# Sequence variants of a minibinder against a HicB-like antitoxin

The target is the HicB-like antitoxin of toxin-antitoxin system domain-containing protein from Coriobacteriaceae.

Target sequence: MGKYSSPSWMVVGGKMRQRFTYDCVLIKEDDGYCASFPQIPGAFADGDTREEAIAHATEALMAFLADDLNNGLTPAGYERSAEVVALSVEIDHEDAREAACRTFKDAALDLKVSAPRITALVKAGKLDVELVDGRRMITINSIERYAAQERHAGRPKKFVAVQ

Starting binder sequence: MRAEREGKPIPLNIAYQDSLVIEFELNGHRYRVILPEEVVRILKNGLDHNLLLPFPARAYIDGEEAPVQSAFIFWSARRRRAWITVRLR

In silico complex, binder last:
């Protein structure tokens, strides 16, 4: 779907100027700020202060847009694509523990075995059980560990080249 | 590196020399990027101030030249680090 809106035009002092607007996200770090543009991947800047980072980001934005224009490209129209919201949630600690576990049924589905097989694996000590809100559940860590052991048998070791 | 308006900084751990050629693999493709001497000097020596500098780059994907729209180096003095963005057509 194409956009039909055009950038705004303004004549100031006998010159034609075109306004471009994009989102700039500032991330505070230990010793400064980093700036990035959701609409322009690869464009970013930093600075020691918030104001310096904004100034450098403005310079980078102008450089990228000038590059587009000098190459005969039309920069995309502005459509807000970034929003920061504060999301608050409350978590019960037993609910968090439950999220790290599976029921016996779900563990059977995850491992693609029967429910009696899960019970046998627990009895053999190959899967770990925790008591969560009065229910026996299987830890996800033990499920992942067991699944990795089955895949690891016969898997050749790789050497990784560092670049 | 991505086509056209999608460039991402790629941290490279390469011993630099004059006329640096950067090679790397991304998404199953082999890239070569040729940096001019000025950019190589910045990477070797660093600067005591921030710099955003456009530079001419040539890029090859799997041995075939890919058209480059533009390339930029950003040098961060406080991090003593460079980000290089290569924008492909």
């Amino acid at each position: 779907m194409g956009k039909y809106s055009s950038p705004s035009w303004m004549v100031v002092g006998g010159k034609m100027r075109q306004r471009f607007t994009y989102d700039c996200v500032l991330i505070k770090e230990d010793d400064g700020y980093c700036a990035s543009f959701p609409q322009i991947p690869g464009a970013f800047a930093d600075g020691d202060t918030r104001e310096e980072a904004i100034a450098h980001a403005t310079e980078a934005l102008m450089a990228f847009l000038a590059d587009d224009l000098n190459n005969g490209l039309t920069p995309a129209g502005y459509e807000r694509s970034a929003e920061v919201v504060a999301l608050s949630v409350e978590i019960d600690h037993e609910d968090a523990r439950e999220a790290a576990c599976r029921t016996f049924k779900d563990a059977a589905l995850d491992l693609k075995v029967s429910a009696p097989r899960i019970t046998a694996l627990v009895k053999a000590g190959k899967l770990d059980v925790e008591l969560v809100d009065g229910r026996r559940m299987i830890t996800i860590n033990s499920i992942e560990r067991y699944a990795a052991q089955e895949r690891h048998a016969g898997r050749p070791k790789k050497f990784v080249a560092v670049q | 590196m991505r086509a056209e308006r999608e460039g991402k900084p790629i941290p490279l751990n390469i011993a630099y020399q004059d006329s640096l050629v950067i090679e790397f693999e991304l998404n199953g493709h082999r890239y070569r990027v040729i940096l001019p001497e000025e950019v190589v000097r910045i990477l070797k020596n660093g600067l005591d101030h921030n710099l955003l500098l456009p530079f001419p780059a040539r890029a090859y994907i799997d041995g075939e030249e890919a058209p480059v729209q533009s390339a930029f180096i950003f040098w961060s003095a406080r991090r003593r680090r460079a980000w290089i963005t290569v924008r492909l057509r």

All structures and binding effects described here are computed predictions, and none should be taken as an experimental result.

## Arg5→Asn

With Arg5→Asn, in a binder loop, expected binding is essentially unchanged. Neither version can be placed reliably on the target, so there are no contacts to compare, and the starting design remains the parent sequence.

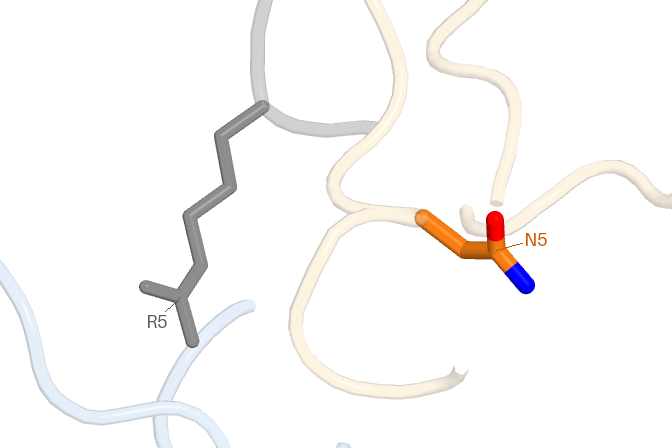
Arg5→Asn, with the old binder laid onto the new pose: the old side chain is gray and the new one orange, while target residues, blue in close-ups, are too distant to appear. Throughout, dashed lines are the polar contacts of just the one model drawn; the description keeps to bonds found in a majority of the models.

## Phe74→His/Arg89→Asn

The Phe74→His/Arg89→Asn mutant, altered in strand 6 and at the C-terminus, is expected to be a weaker binder. Without a dependable model of either complex, neither swap can be singled out, and both are dropped.

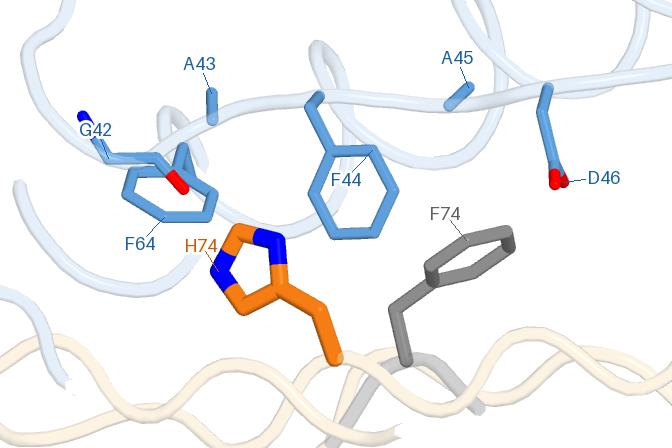
Phe74→His beside target residues Gly42 to Asp46 and Phe64.

## Arg87→Glu

Arg87→Glu, in strand 7, is expected to give a weaker binder and is not kept. It reverses a charge, but the binding geometry is too uncertain to identify an affected partner.

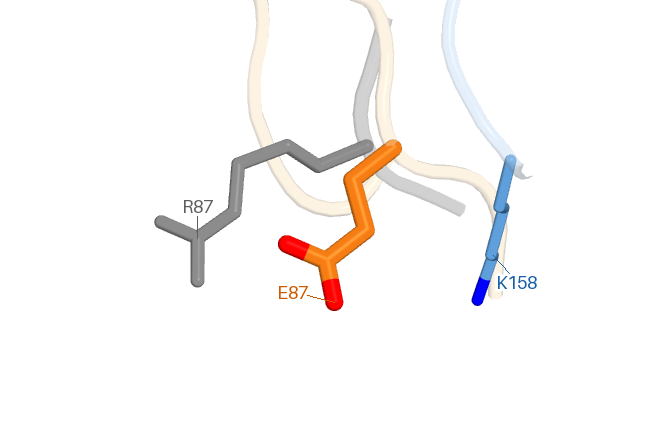
Arg87→Glu near target Lys158, with the old binder laid onto the new pose.

## Gln69→Phe

A weaker binder is also expected from Gln69→Phe, so the parent sequence stands. An aromatic ring replaces a polar amide on strand 6, but the unresolved interface offers no explanation.

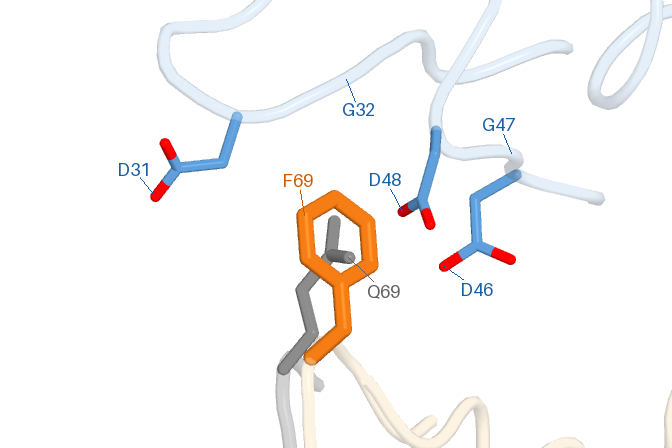
Gln69→Phe near target Asp31, Gly32 and Asp46 to Asp48, with the old binder superposed on the new pose.

## Arg5→Gln

Arg5→Gln is expected to bind about as well as the parent sequence and is not adopted. Like asparagine, glutamine removes this loop residue's charge and leaves the binder's placement uncertain.

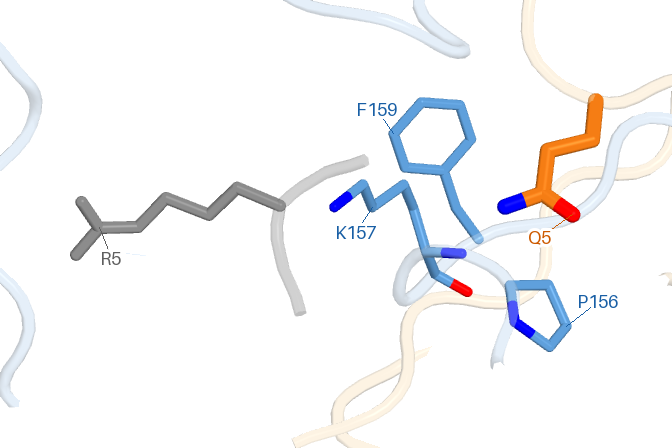
Arg5→Gln near target Pro156, Lys157 and Phe159, with the old binder overlaid on the new pose.

## Phe74→Tyr

The Phe74→Tyr mutant is expected to be a stronger binder and becomes the parent sequence. The complex now has a credible geometry: binder Tyr74 lies against target Phe44 and Ala45 and hydrogen-bonds to both the backbone and side chain of Asp46. The only addition is a hydroxyl, which plausibly anchors strand 6 while preserving the ring's packing surface.

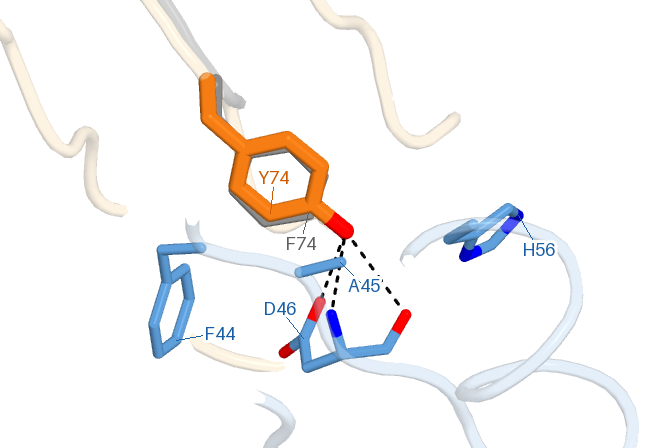
Phe74→Tyr among target Phe44, Ala45, Asp46 and His56.

## Phe72→Trp/Arg79→Asp

Together, Phe72→Trp/Arg79→Asp are expected to make a weaker binder, and neither is retained. In the parent sequence, Phe72 on strand 6 rests against target helix residues Ala63, Phe64 and Asp67, while loop residue Arg79 forms a salt bridge with target Glu29. The mutant no longer docks convincingly. The larger indole may crowd the helix, the aspartate may repel Glu29, or both.

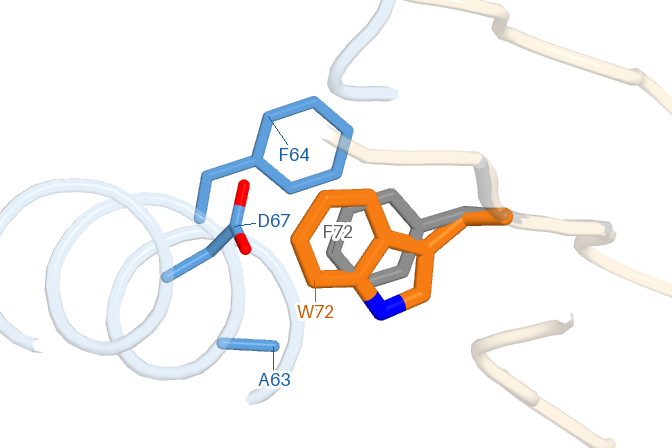
Phe72→Trp beside target Ala63, Phe64 and Asp67, with the mutant laid onto the earlier pose.

## Pro11→Ile

Pro11→Ile yields what is expected to be a much stronger binder, and it is carried forward. Proline at this strand 1 position has no consistent partner, whereas isoleucine sits against target Gly42 and Phe44. Binder Pro9 now meets target Pro41, and binder Tyr74 trades its Phe44 contact for a hydrogen bond to target His56. Isoleucine probably helps both by adding hydrophobic surface and by suiting a strand better than proline.

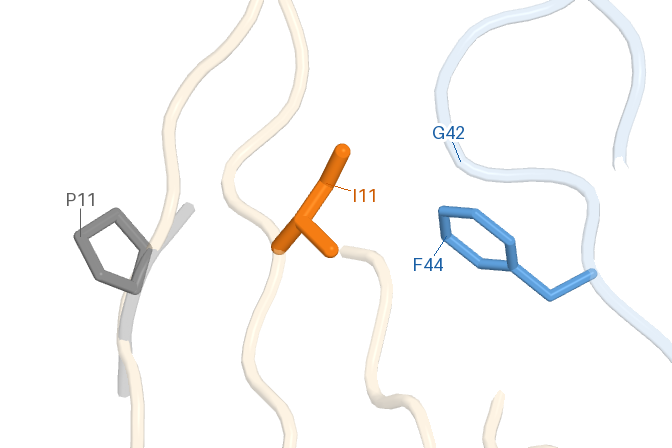
Pro11→Ile with target Gly42 and Phe44, the old binder superposed on the new pose.

## Thr85→Gln

With Thr85→Gln, the design is expected to be a weaker binder, so threonine stays. On strand 7, Thr85 hydrogen-bonds to the target's Gly42 backbone and fits against Gly42 and Phe64; glutamine only grazes that patch. Binder Ile11 shifts from target Phe44 to Pro41, and Tyr74 regains Phe44, but binder Pro9 loses Pro41 and Asn50 loses its hydrogen bond to target Asp46. The site seems to need a short side chain.

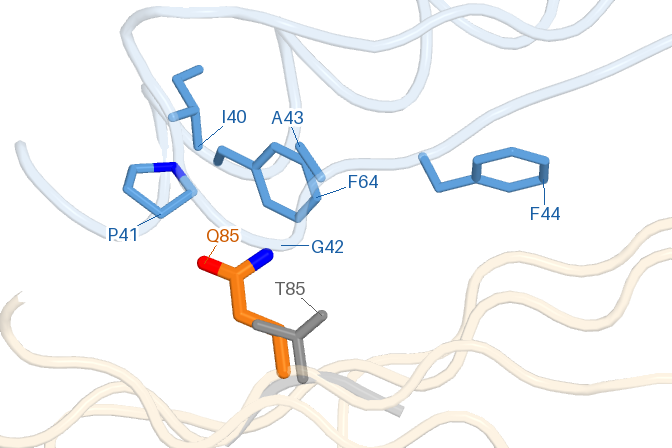
Thr85→Gln beside target Ile40 to Phe44 and Phe64.

## Leu52→Phe/Thr85→Glu

A much weaker binder is expected from Leu52→Phe/Thr85→Glu, which is discarded. Leu52, on strand 4, normally contacts target Glu59 and Ala60, and Thr85 holds the target's Gly42 backbone, but the mutant has no well-defined placement. Glutamate could repeat glutamine's poor fit with a charge added, although the bulkier phenylalanine may also contribute.

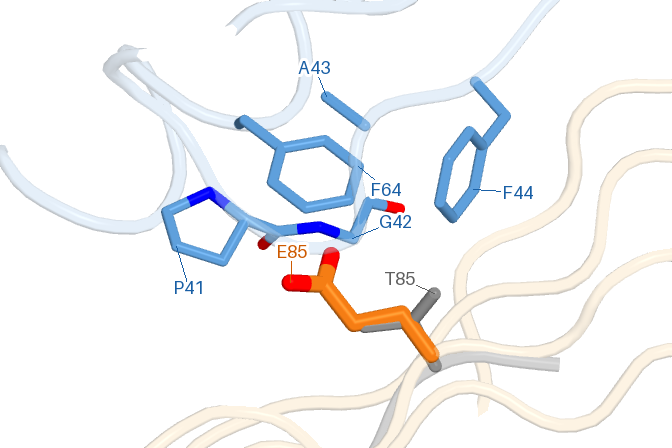
Thr85→Glu near target Pro41 to Phe44 and Phe64, with the mutant overlaid on the earlier pose.

## Gln69→Arg

The Gln69→Arg mutant is expected to be neither a stronger nor a weaker binder, leaving the parent sequence in place. Gln69 hydrogen-bonds to target Asp67 and Asp68 and touches Asn71. Arginine gives up those bonds, keeps Asn71 and reaches target Leu73, so the new packing may offset the loss.

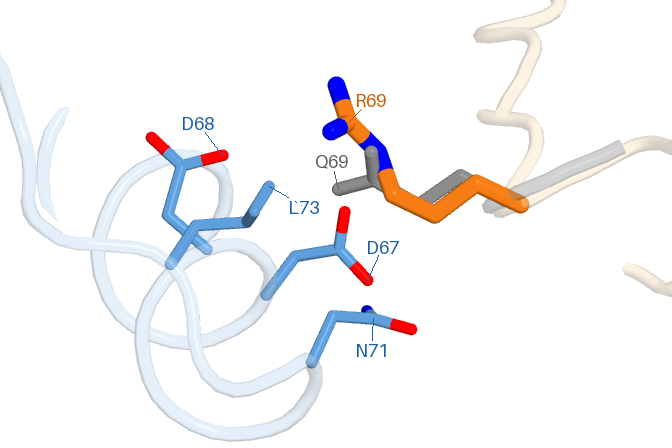
Gln69→Arg with target Asp67, Asp68, Asn71 and Leu73.

## Arg87→Tyr

Arg87→Tyr is expected to produce a much weaker binder and is rejected. Arg87 forms salt bridges with target Asp67 and Asp68, lies against Phe64 and hydrogen-bonds to its backbone. Tyrosine retains the Phe64 packing and bonds to the target's Gly42 backbone, but cannot supply the charge. Binder Gln69 also loses its bonds to those aspartates, and Tyr74 its bond to target His56, suggesting that the arginine supports a wider polar network.

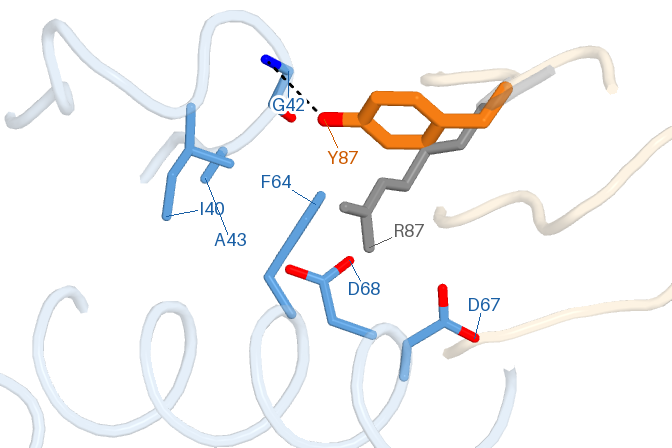
Arg87→Tyr among target residues including Gly42, Phe64, Asp67 and Asp68.

## Pro54→Gln/Arg79→Lys

The Pro54→Gln/Arg79→Lys mutant is expected to be a stronger binder, and both swaps enter the parent sequence. Where Pro54 makes no lasting contact from strand 4, glutamine hydrogen-bonds to target Asp67. Lys79 preserves the salt bridge with target Glu29, while binder Asn50 loses its hydrogen bonds to target Asp46. The new Asp67 bond is a plausible contributor, but neither swap is tested alone.

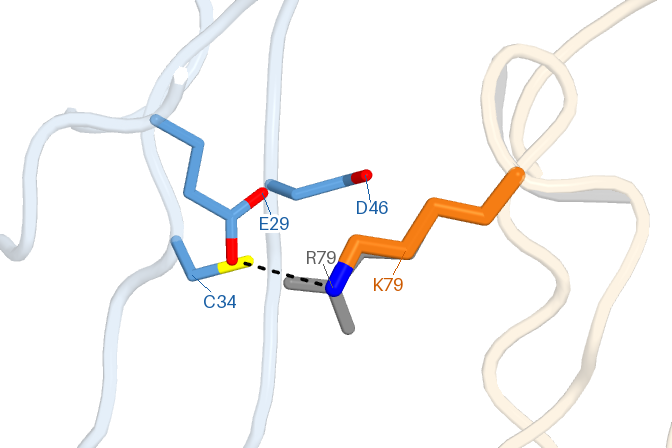
Arg79→Lys near target Glu29, Cys34 and Asp46.

## Arg78→Tyr

After Arg78→Tyr, the expectation is a much weaker binder, and the swap is dropped. From its loop, Arg78 forms salt bridges with target Glu29, Asp31 and Asp46 and nestles against Asp31, Gly32 and Asp46. Tyrosine engages only Asp31, through packing and a backbone hydrogen bond. Binder Asn50 recovers a bond to Asp46, apparently too little to replace the charge pairing.

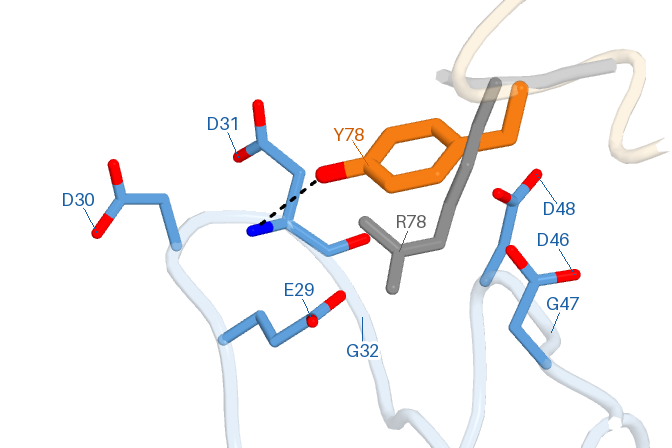
Arg78→Tyr with target Glu29 to Gly32 and Asp46 to Asp48.

## Arg78→Ala

The Arg78→Ala mutant is expected to be a weaker binder, so arginine remains. Alanine loses the salt bridges and merely brushes target Asp48. Target Asp46 instead gains a salt bridge from binder Lys79 and a hydrogen bond from Asn50. This partial compensation, or simply the absence of a bulky ring, may explain why alanine costs less than tyrosine.

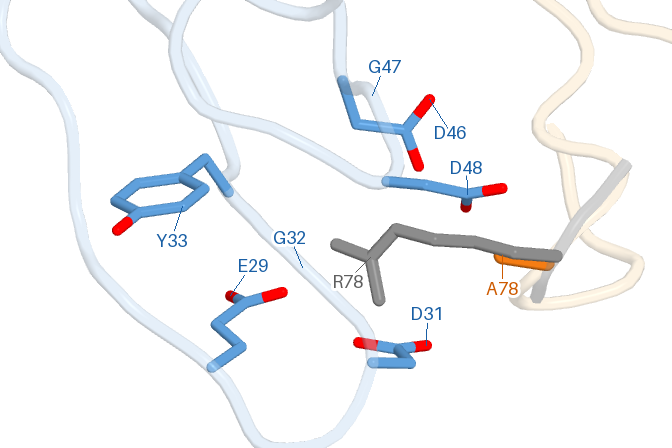
Arg78→Ala near target residues including Glu29, Asp31, Asp46 and Asp48.

## Phe72→Tyr/Trp83→Tyr

Combining Phe72→Tyr/Trp83→Tyr is expected to give a weaker binder, and the parent sequence is kept. Tyr72 still meets target Ala63 and Phe64 and adds a hydrogen bond to the Ala63 backbone, but loses contact with Asp67. On strand 7, Tyr83 touches target Phe44 as tryptophan does, with a smaller ring system. Reduced packing at either position could be responsible.

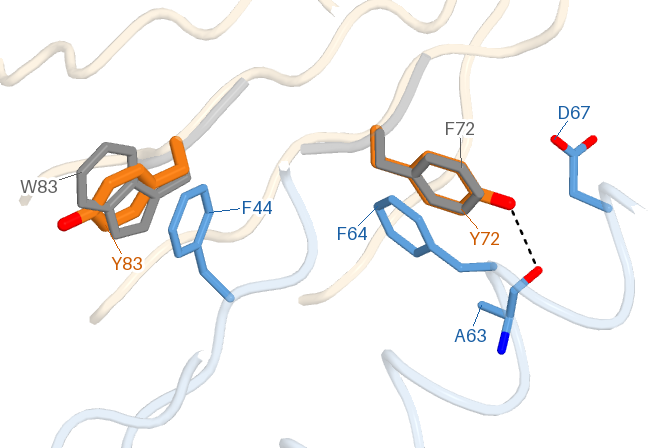
Phe72→Tyr/Trp83→Tyr with target Phe44, Ala63, Phe64 and Asp67.

## Arg5→Leu/Ile14→Val

No appreciable change in binding is expected from Arg5→Leu/Ile14→Val, which is not carried forward. Leu5 loses the arginine's contact with target Leu73, and neither residue at position 14, on strand 1, engages the target consistently. Both positions appear peripheral.

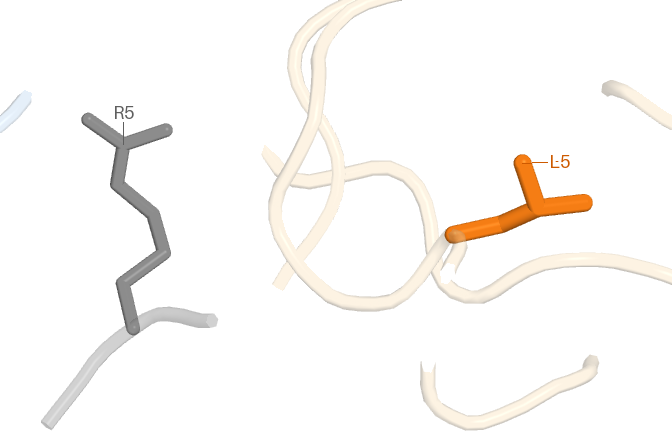
Arg5→Leu, with the old binder laid onto the new pose and no target residue near enough to draw.

## What this target wants from a binder

The best design carries Pro11→Ile/Pro54→Gln/Phe74→Tyr/Arg79→Lys. It is expected to be a much stronger binder than the start, and its interface is modelled with confidence.

Final sequence: MRAEREGKPIILNIAYQDSLVIEFELNGHRYRVILPEEVVRILKNGLDHNLLLQFPARAYIDGEEAPVQSAFIYWSARKRRAWITVRLR

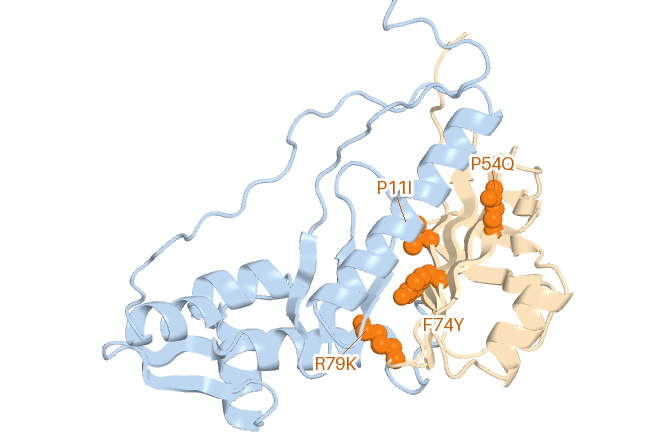
The final complex, with the target pale blue, the binder pale orange and side chains that differ from the start as orange spheres.

The predictions favor positive charge facing the target's acidic patches. Binder Arg78 pairs with target Glu29, Asp31 and Asp46, supported by a basic residue at position 79. Binder Arg87 pairs with target Asp67 and Asp68, with binder Gln54, Gln69 and Ser70 adding hydrogen bonds to that patch.

Elsewhere they favor closely fitted packing: binder Ile11 and Trp83 against target Phe44, and binder Leu52 and Phe72 along the target helix spanning Glu59 to Asp67. Tyrosine is preferred at binder position 74, where it bonds to target Asp46 and His56, and compact threonine at 85, beside the target's Gly42 backbone.

The predictions argue against replacing Arg78 or Arg87, lengthening Thr85 or leaving proline at 11. Larger side chains at 52 and 72, an acid at 79 and a smaller ring at 83 also look unfavorable, though that evidence comes only from paired swaps. Binder positions 5 and 14 appear to tolerate the swaps tried, and 69 accepts arginine.